Reading a minibinder's interface with a VRR-NUC domain

The target is a VRR-NUC domain-containing protein from Alteromonadales, and the sequence may represent just one domain of it. The site spans strands, helices and loops, and the binder is a 63-residue minibinder. All structures and binding effects here come from computation, with nothing measured.

Target sequence: MASQLEDQHQIALIDWSHRQKLPTSPTVKKGAFVSDYLFHIPNGGKRGKLEAVRFKRMGVKAGVSDLFLPVPLHSFSGLWVELKAPFIDSKDKNYPSKDQREWLDKMSVAGFAVAVCYGWLEAKDIICNYLVGKA

Starting binder: MVRLDPEGDYRVVRAYDPETGRVVSESAFPPEDSVSVEFDPSTNIARVRTRKGGLWLFYLREV

A model of the two together, with the target as the first chain:
Amino acid sequence: MASQLEDQHQIALIDWSHRQKLPTSPTVKKGAFVSDYLFHIPNGGKRGKLEAVRFKRMGVKAGVSDLFLPVPLHSFSGLWVELKAPFIDSKDKNYPSKDQREWLDKMSVAGFAVAVCYGWLEAKDIICNYLVGKA
Amino acid sequence: MVRLDPEGDYRVVRAYDPETGRVVSESAFPPEDSVSVEFDPSTNIARVRTRKGGLWLFYLREV
């Protein structure tokens, strides 16, 4: 469940993505921005019992990461990002849940890069590293 | 120097100062089947590979 601070950082990341160009590649339109590909999976939120059952029947899955970048690079088919609020004291660190870790492990095995980021600045740096990083 | 260290029920990616051996940054709880880590100090990002070929990216926070 996202906190108010976490939401603010996700918004900041998306704002940044509108200003960051993607590197040129055969799989990406020349001149595209990160925001043309990076998107949020709205998997959380409060629901009544009937609505929760309907969403599950429609394919909502526990633990799906907040953000996905479907830009393949090297042998990876994209990048999944779990975004957490930043922390100052390590005791306040919001660890990914068991469901979130299981999703990321499954995605990693399936051929995606995965990341857990604390705050939008870490997420920005992670995305940039994925886009220009080595195989 | 970057290592995968045990931390209770988790593992932690840590960077060490090669001259003093002190921890200079740490973050992140890679999966149990992590087998290697490559760290770029210019970006503070560790690239962790798993036995099954997965890639996990971690930003190492200075301590």

At the outset, binder L55 and L57 form backbone hydrogen bonds with target V114, pairing strand with strand. Between them, W56 lies against target L104, D105, S108 and V114. Each design edits the best binder so far, called the parent.

What happens with L to Y at position 55 and R to W at 61? Result: computed binding goes down. The parent's strand residue L55 rests against target F76 and A113, while loop residue R61 hydrogen bonds to target F87's backbone. The aromatic rings may fit poorly, but the new pose is too uncertain to tell.

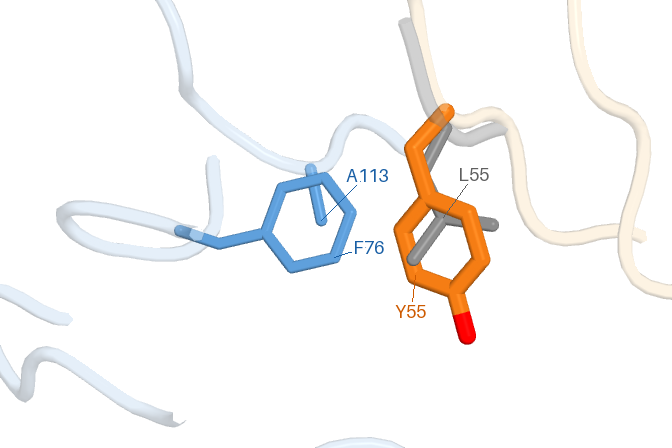
L to Y at position 55 near target F76 and A113, with old side chains gray, new ones orange and target residues blue. Only one of the repeated predictions is pictured each time, with dashes for its possible hydrogen bonds; the discussion ignores those that don't recur across predictions.

How about R to I at position 47 and Y to F at 59? Result: the pair is predicted to be tolerated, and the parent stays. Strand position 47 trades hydrogen bonds to target N129 and K134 for contact with A135. Binder F59 still meets target E122 and D125, suggesting the hydroxyl is dispensable.

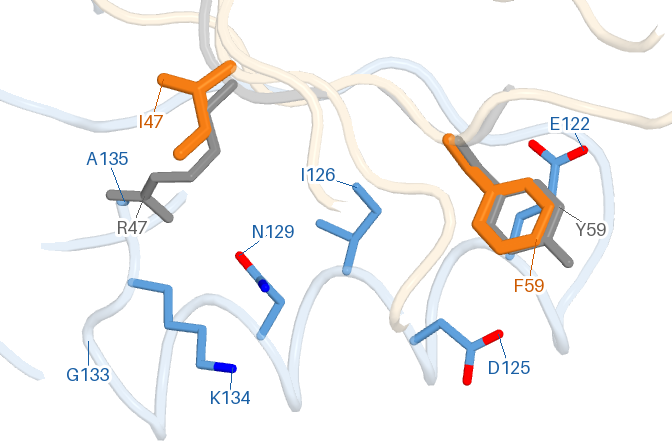
The edits at 47 and 59, with target E122, D125, N129, K134 and A135.

What do I to K at position 45 and Y to I at 59 do? Result: the modelled interface deteriorates, with no reliable placement. Binder I45 normally reaches from its strand to target D125, I126 and N129. Lysine may cover that helix surface less well, though either edit could be responsible.

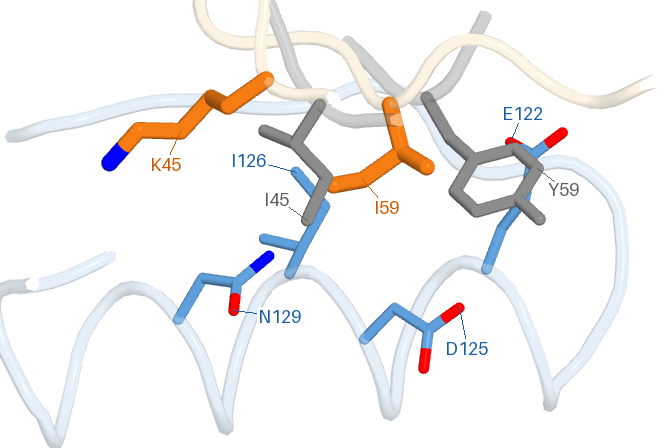
The edits at 45 and 59, with target E122, D125, I126 and N129.

And R to T at position 47 with Y to K at 59? Result: computed binding holds about level, so the parent stays. Binder T47 has no lasting target contact, but K59 forms a salt bridge with acidic target D125. Gain and loss may offset each other.

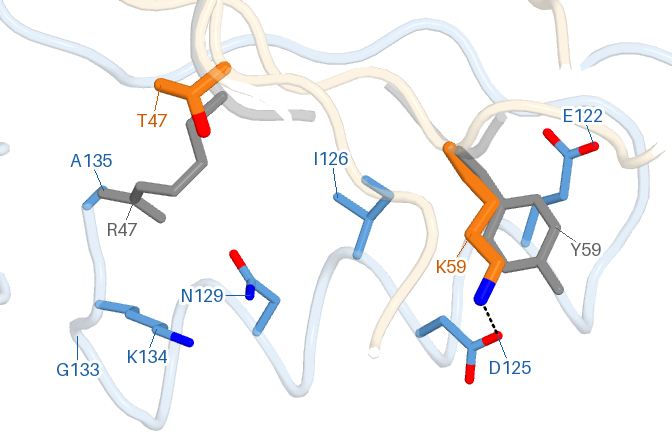
The edits at 47 and 59, with target E122, D125, N129 and K134.

What follows from D to H at position 33 and R to M at 61, both in loops? Result: little changes in predicted binding, and neither is kept. Histidine replaces a like-charge encounter with target D105 with a hydrogen bond. Methionine gives up target F87 and touches E122, perhaps cancelling any benefit.

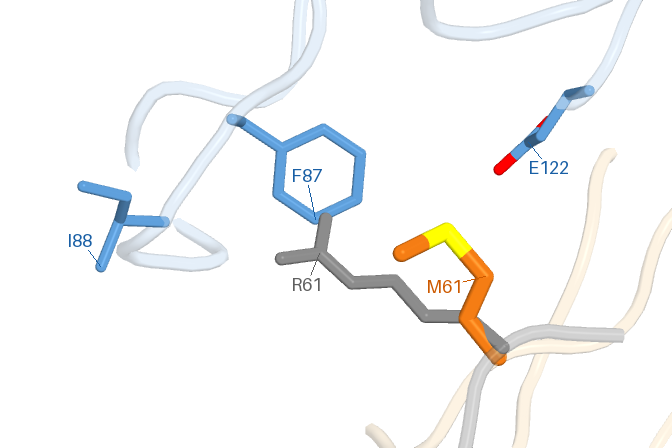
R to M at position 61, with target F87, I88 and E122.

What about F to I at position 29, I to R at 45, R to A at 47 and L to I at 55? Result: the set is predicted to diminish binding. It alters binder F29's loop contact with target K93 and Y95, along with strand contacts to target I126, N129 and F76. An uncertain pose leaves the cause open.

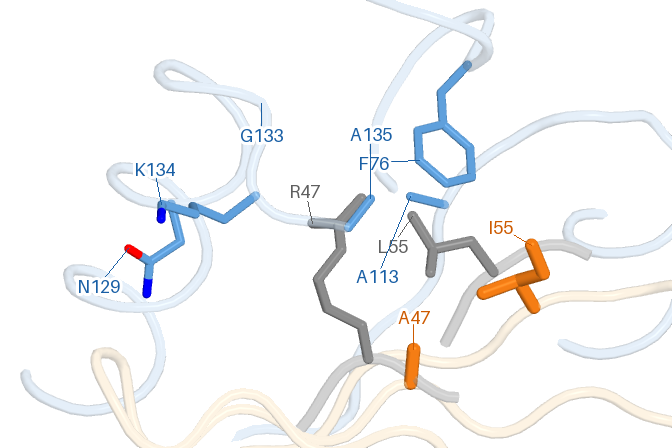
The edits at 47 and 55, with target F76, A113, N129 and K134.

How do F to M at position 29, K to S at 52, L to I at 57 and F to A at 58 fare? Result: the modelled interface improves, and this becomes the parent. Binder I57 preserves the pairing with target V114 and contacts with I126 and Y130, while A58, like phenylalanine, only grazes I126. The loop edits loosen contact with target K93, Y95 and V109. Elsewhere, binder R47 reaches target G133 and D33 no longer crowds target D105. That relief may help, but no edit can be credited alone.

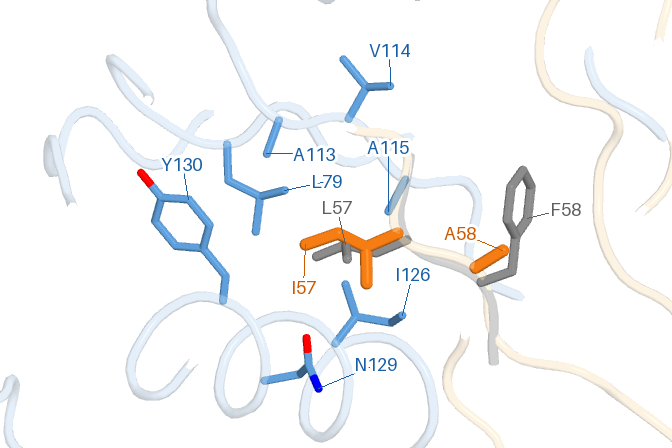
The edits at 57 and 58, with target V114, I126 and Y130.

What of E to K at position 26, I to L at 45, L to M at 55 and A to M at 58? Result: computed binding drops, and the pose is doubtful. Positions 26 and 58 had little or no target contact. The other edits stay hydrophobic, so shape may matter against target I126 and F76.

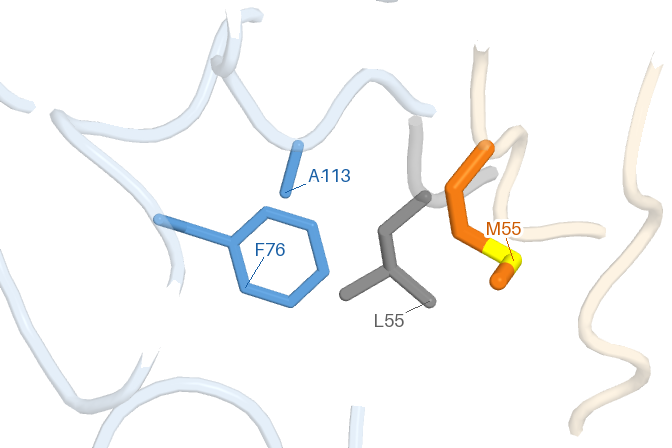
L to M at position 55, with target F76 and A113.

What comes of G to E at position 54 and I to V at 57? Result: the pair is predicted to be severely damaging, with no dependable pose. Glutamate adds bulk and charge where the binder's strand skims target F76 and S108. Valine shortens the side chain facing target I126 and Y130. Either could unsettle the strand pairing.

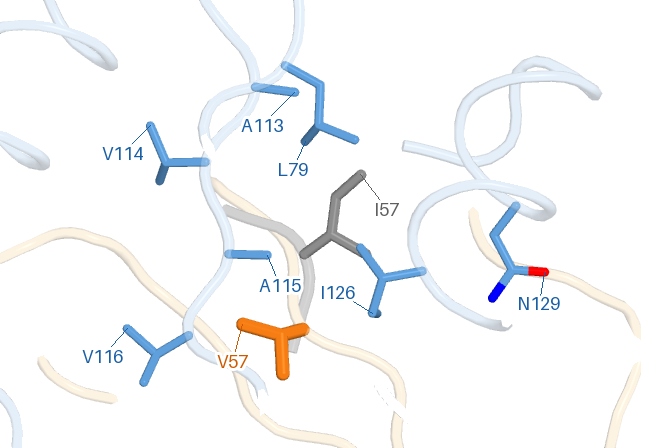
I to V at position 57, with target V114, I126 and N129.

How does the binder take Y to R at position 10 and P to K at 31? Result: the modelled interface deteriorates. Strand residue Y10 contacts and hydrogen bonds to target R101, whereas arginine meets Y95 in a shifted pose, possibly because like charges repel. Loop position 31 only brushes target D105, before and after.

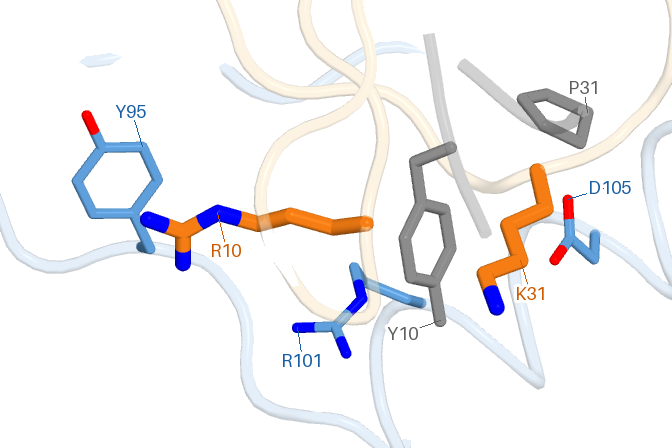
The edits at 10 and 31, with target Y95, R101 and D105.

What about R to K at position 47, R to I at 49, T to I at 50 and R to F at 61? Result: computed binding falls sharply. The binder's arginines supplied hydrogen bonds to target N129, K134 and A135 and a salt bridge to E122, while T50 was marginal. Their combined loss may be costly, though the pose is unresolved.

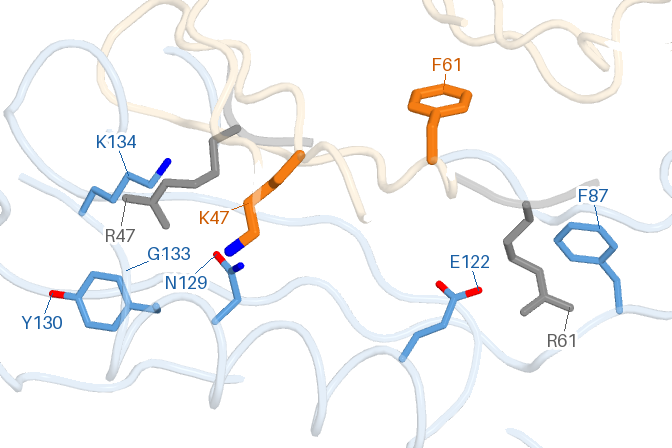
The edits at 47 and 61 laid onto the parent's pose, with target F87, E122, N129 and K134.

And I to T at position 45, R to L at 47, W to Y at 56 and I to L at 57? Result: these are predicted to diminish binding greatly, leaving no trustworthy pose. Tyrosine may not reproduce binder W56's coverage of target L104 and hydrogen bond to S108. Threonine offers target I126 less hydrophobic surface. Leucine at 57 served in the starting binder, making it a weaker suspect.

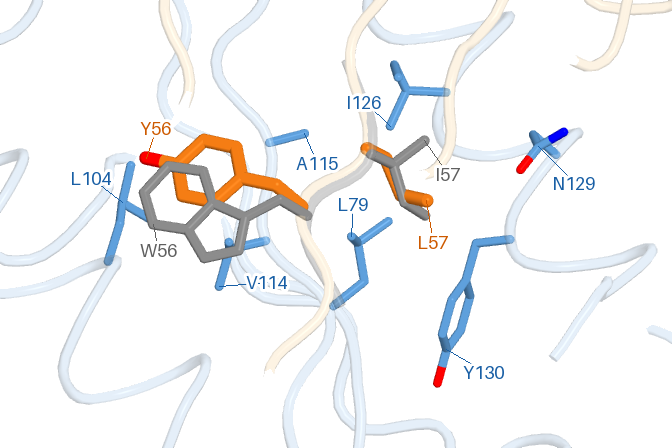
The edits at 56 and 57, with target L104, V114, I126 and Y130.

What do the loop edits A to S at position 28 and P to I at 30 bring? Result: the modelled interface improves greatly, giving a new parent. Alanine touched target V116, whereas serine's hydroxyl allows a hydrogen bond to Y118. Position 30 still has no steady contact, but removing proline may let the loop settle, as binder M29 now reaches target P96. Binder R47 also gains a bond to target N129's backbone. The edits share the credit.

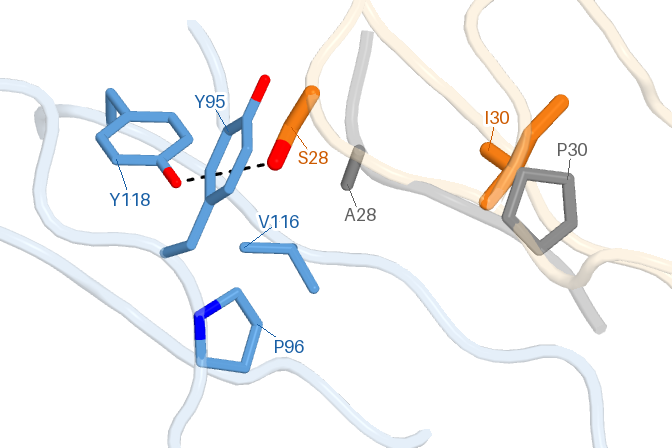
The edits at 28 and 30, with target Y95, P96, V116 and Y118.

How about S to L at position 27, I to N at 45, R to V at 49 and L to M at 55? Result: computed binding goes down steeply, and the placement is unreliable. Binder S27 was peripheral, but asparagine makes the contact with target I126 polar, valine cannot replace arginine's bond to target A135, and methionine reshapes the side chain facing F76. Any could contribute.

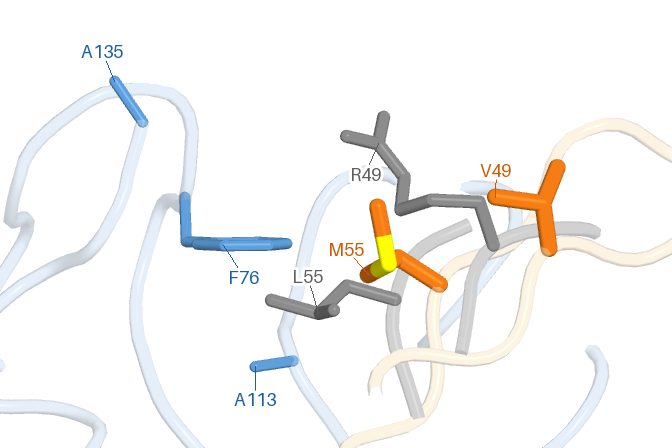
The edits at 49 and 55, with target F76, A113 and A135.

What happens with R to E at position 47, S to H at 52, L to W at 55 and Y to R at 59? Result: the set is predicted to be very damaging. Glutamate cannot donate arginine's hydrogen bonds to the target backbone at N129 and K134, and tryptophan may crowd target F76. Without a credible pose, both explanations are tentative.

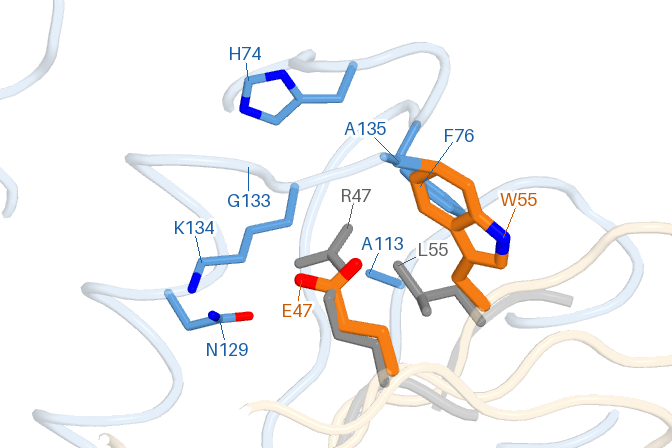
The edits at 47 and 55, with target F76, A113, N129 and K134.

What of M to I at position 29 and S to P at 52? Result: the modelled interface deteriorates badly, and the pose is unclear. Binder M29 now lies along target Y95, P96 and R101, which branched isoleucine may follow less well. Proline could also distort the loop beside target V109.

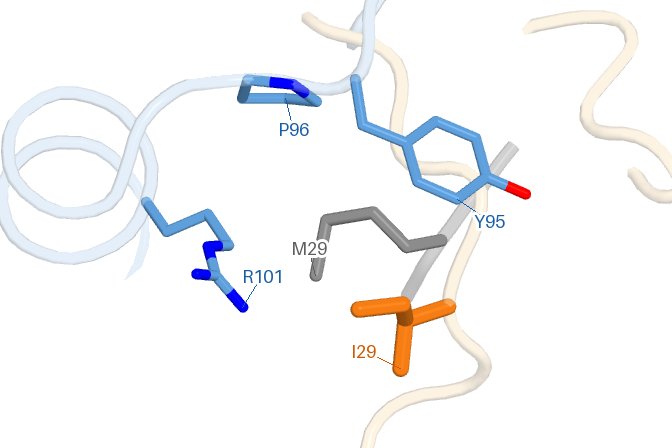
M to I at position 29 laid onto the parent's pose, with target Y95, P96 and R101.

And S to A at position 25 with E to A at 38? Result: the pair is predicted to boost binding and is carried forward. Neither strand position contacts the target steadily, before or after. Binder S28 gains a hydrogen bond to target V116's backbone, while M29 leaves target Y95 and W56 leaves D105. The contacts offer no direct explanation.

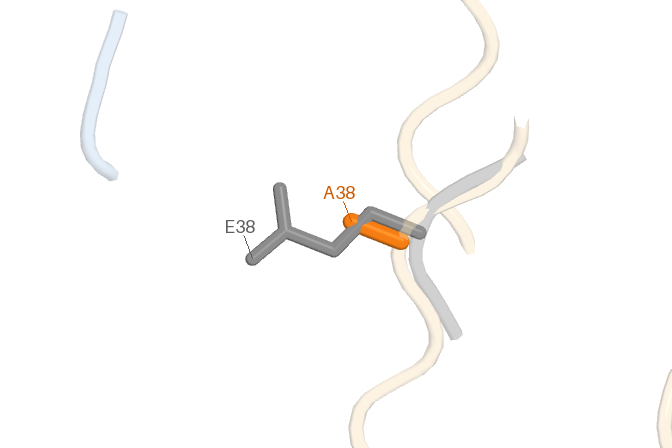
E to A at position 38, with no target residue close enough to draw.

What follows from I to R at position 45, R to K at 47, L to Y at 55 and R to K at 61? Result: computed binding plunges, with no convincing pose. The hydrophobic contacts with target I126 and F76 are both altered. Lysine keeps arginine's charge but may not reproduce its interactions with target N129 and E122.

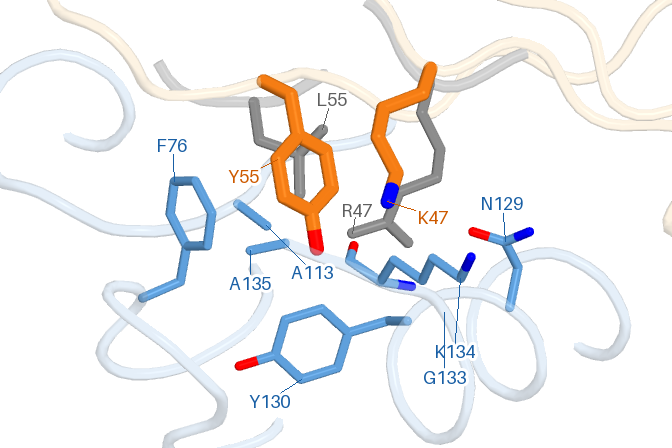
The edits at 47 and 55 laid onto the parent's pose, with target F76, A113, N129 and K134.

How do M to L at position 29, A to E at 38, R to Y at 47 and Y to K at 59 fare? Result: they are predicted to diminish binding greatly. Binder K59 again bridges to target D125, but Y47 loses the bonds to the target backbone, and L29 swaps target P96 and R101 for Y95. Binder S28 leaves target V116, and D9 loses its salt bridge to target R101. These losses plausibly outweigh the gain.

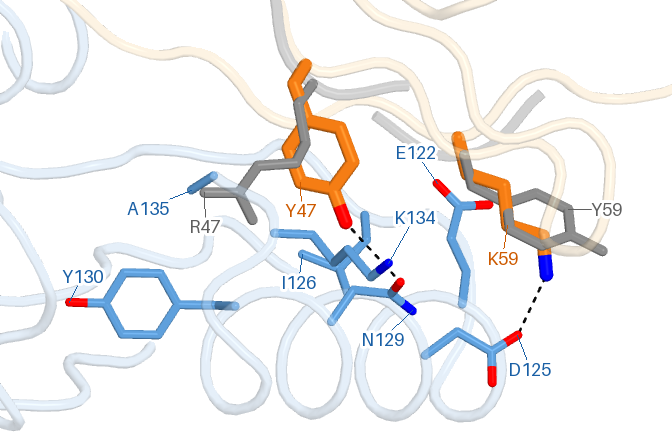
The edits at 47 and 59, with target E122, D125, N129 and K134.

The best design is the one that adds alanines at 25 and 38, while inheriting S28, M29, I30, S52, I57 and A58. Its predicted binding is far better than the start's, with a confidently modelled interface.

Final binder: MVRLDPEGDYRVVRAYDPETGRVVAESSMIPEDSVSVAFDPSTNIARVRTRSGGLWIAYLREV

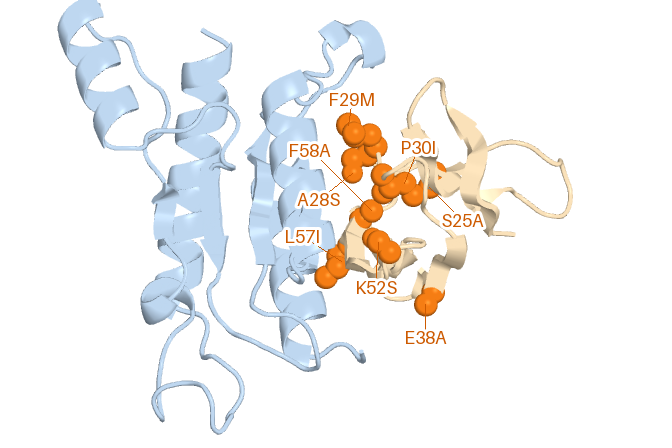
The final complex, with the target pale blue, the binder pale orange and side chains that differ from the start as orange spheres.

The predictions favor a binder strand paired with target V114, with leucine at 55 against F76 and A113, tryptophan at 56 against L104 and S108, and isoleucine at 57 against I126 and Y130. Binder I45 completes the cover of target I126. Every design replacing I45 or L55 fares worse, though always with other edits present.

Around this core, they favor a small hydrogen-bonding side chain at 28 for target V116 and Y118, flexible methionine at 29 for P96 and R101, and aspartate at 9 for R101. Arginines at 47 and 61 suit target N129 and E122, although both positions accept some substitutions, as does 59. The changes they disfavor, each seen only in combination, include charge at 45 or 54, aromatic bulk at 55, arginine at 10 and proline at 52.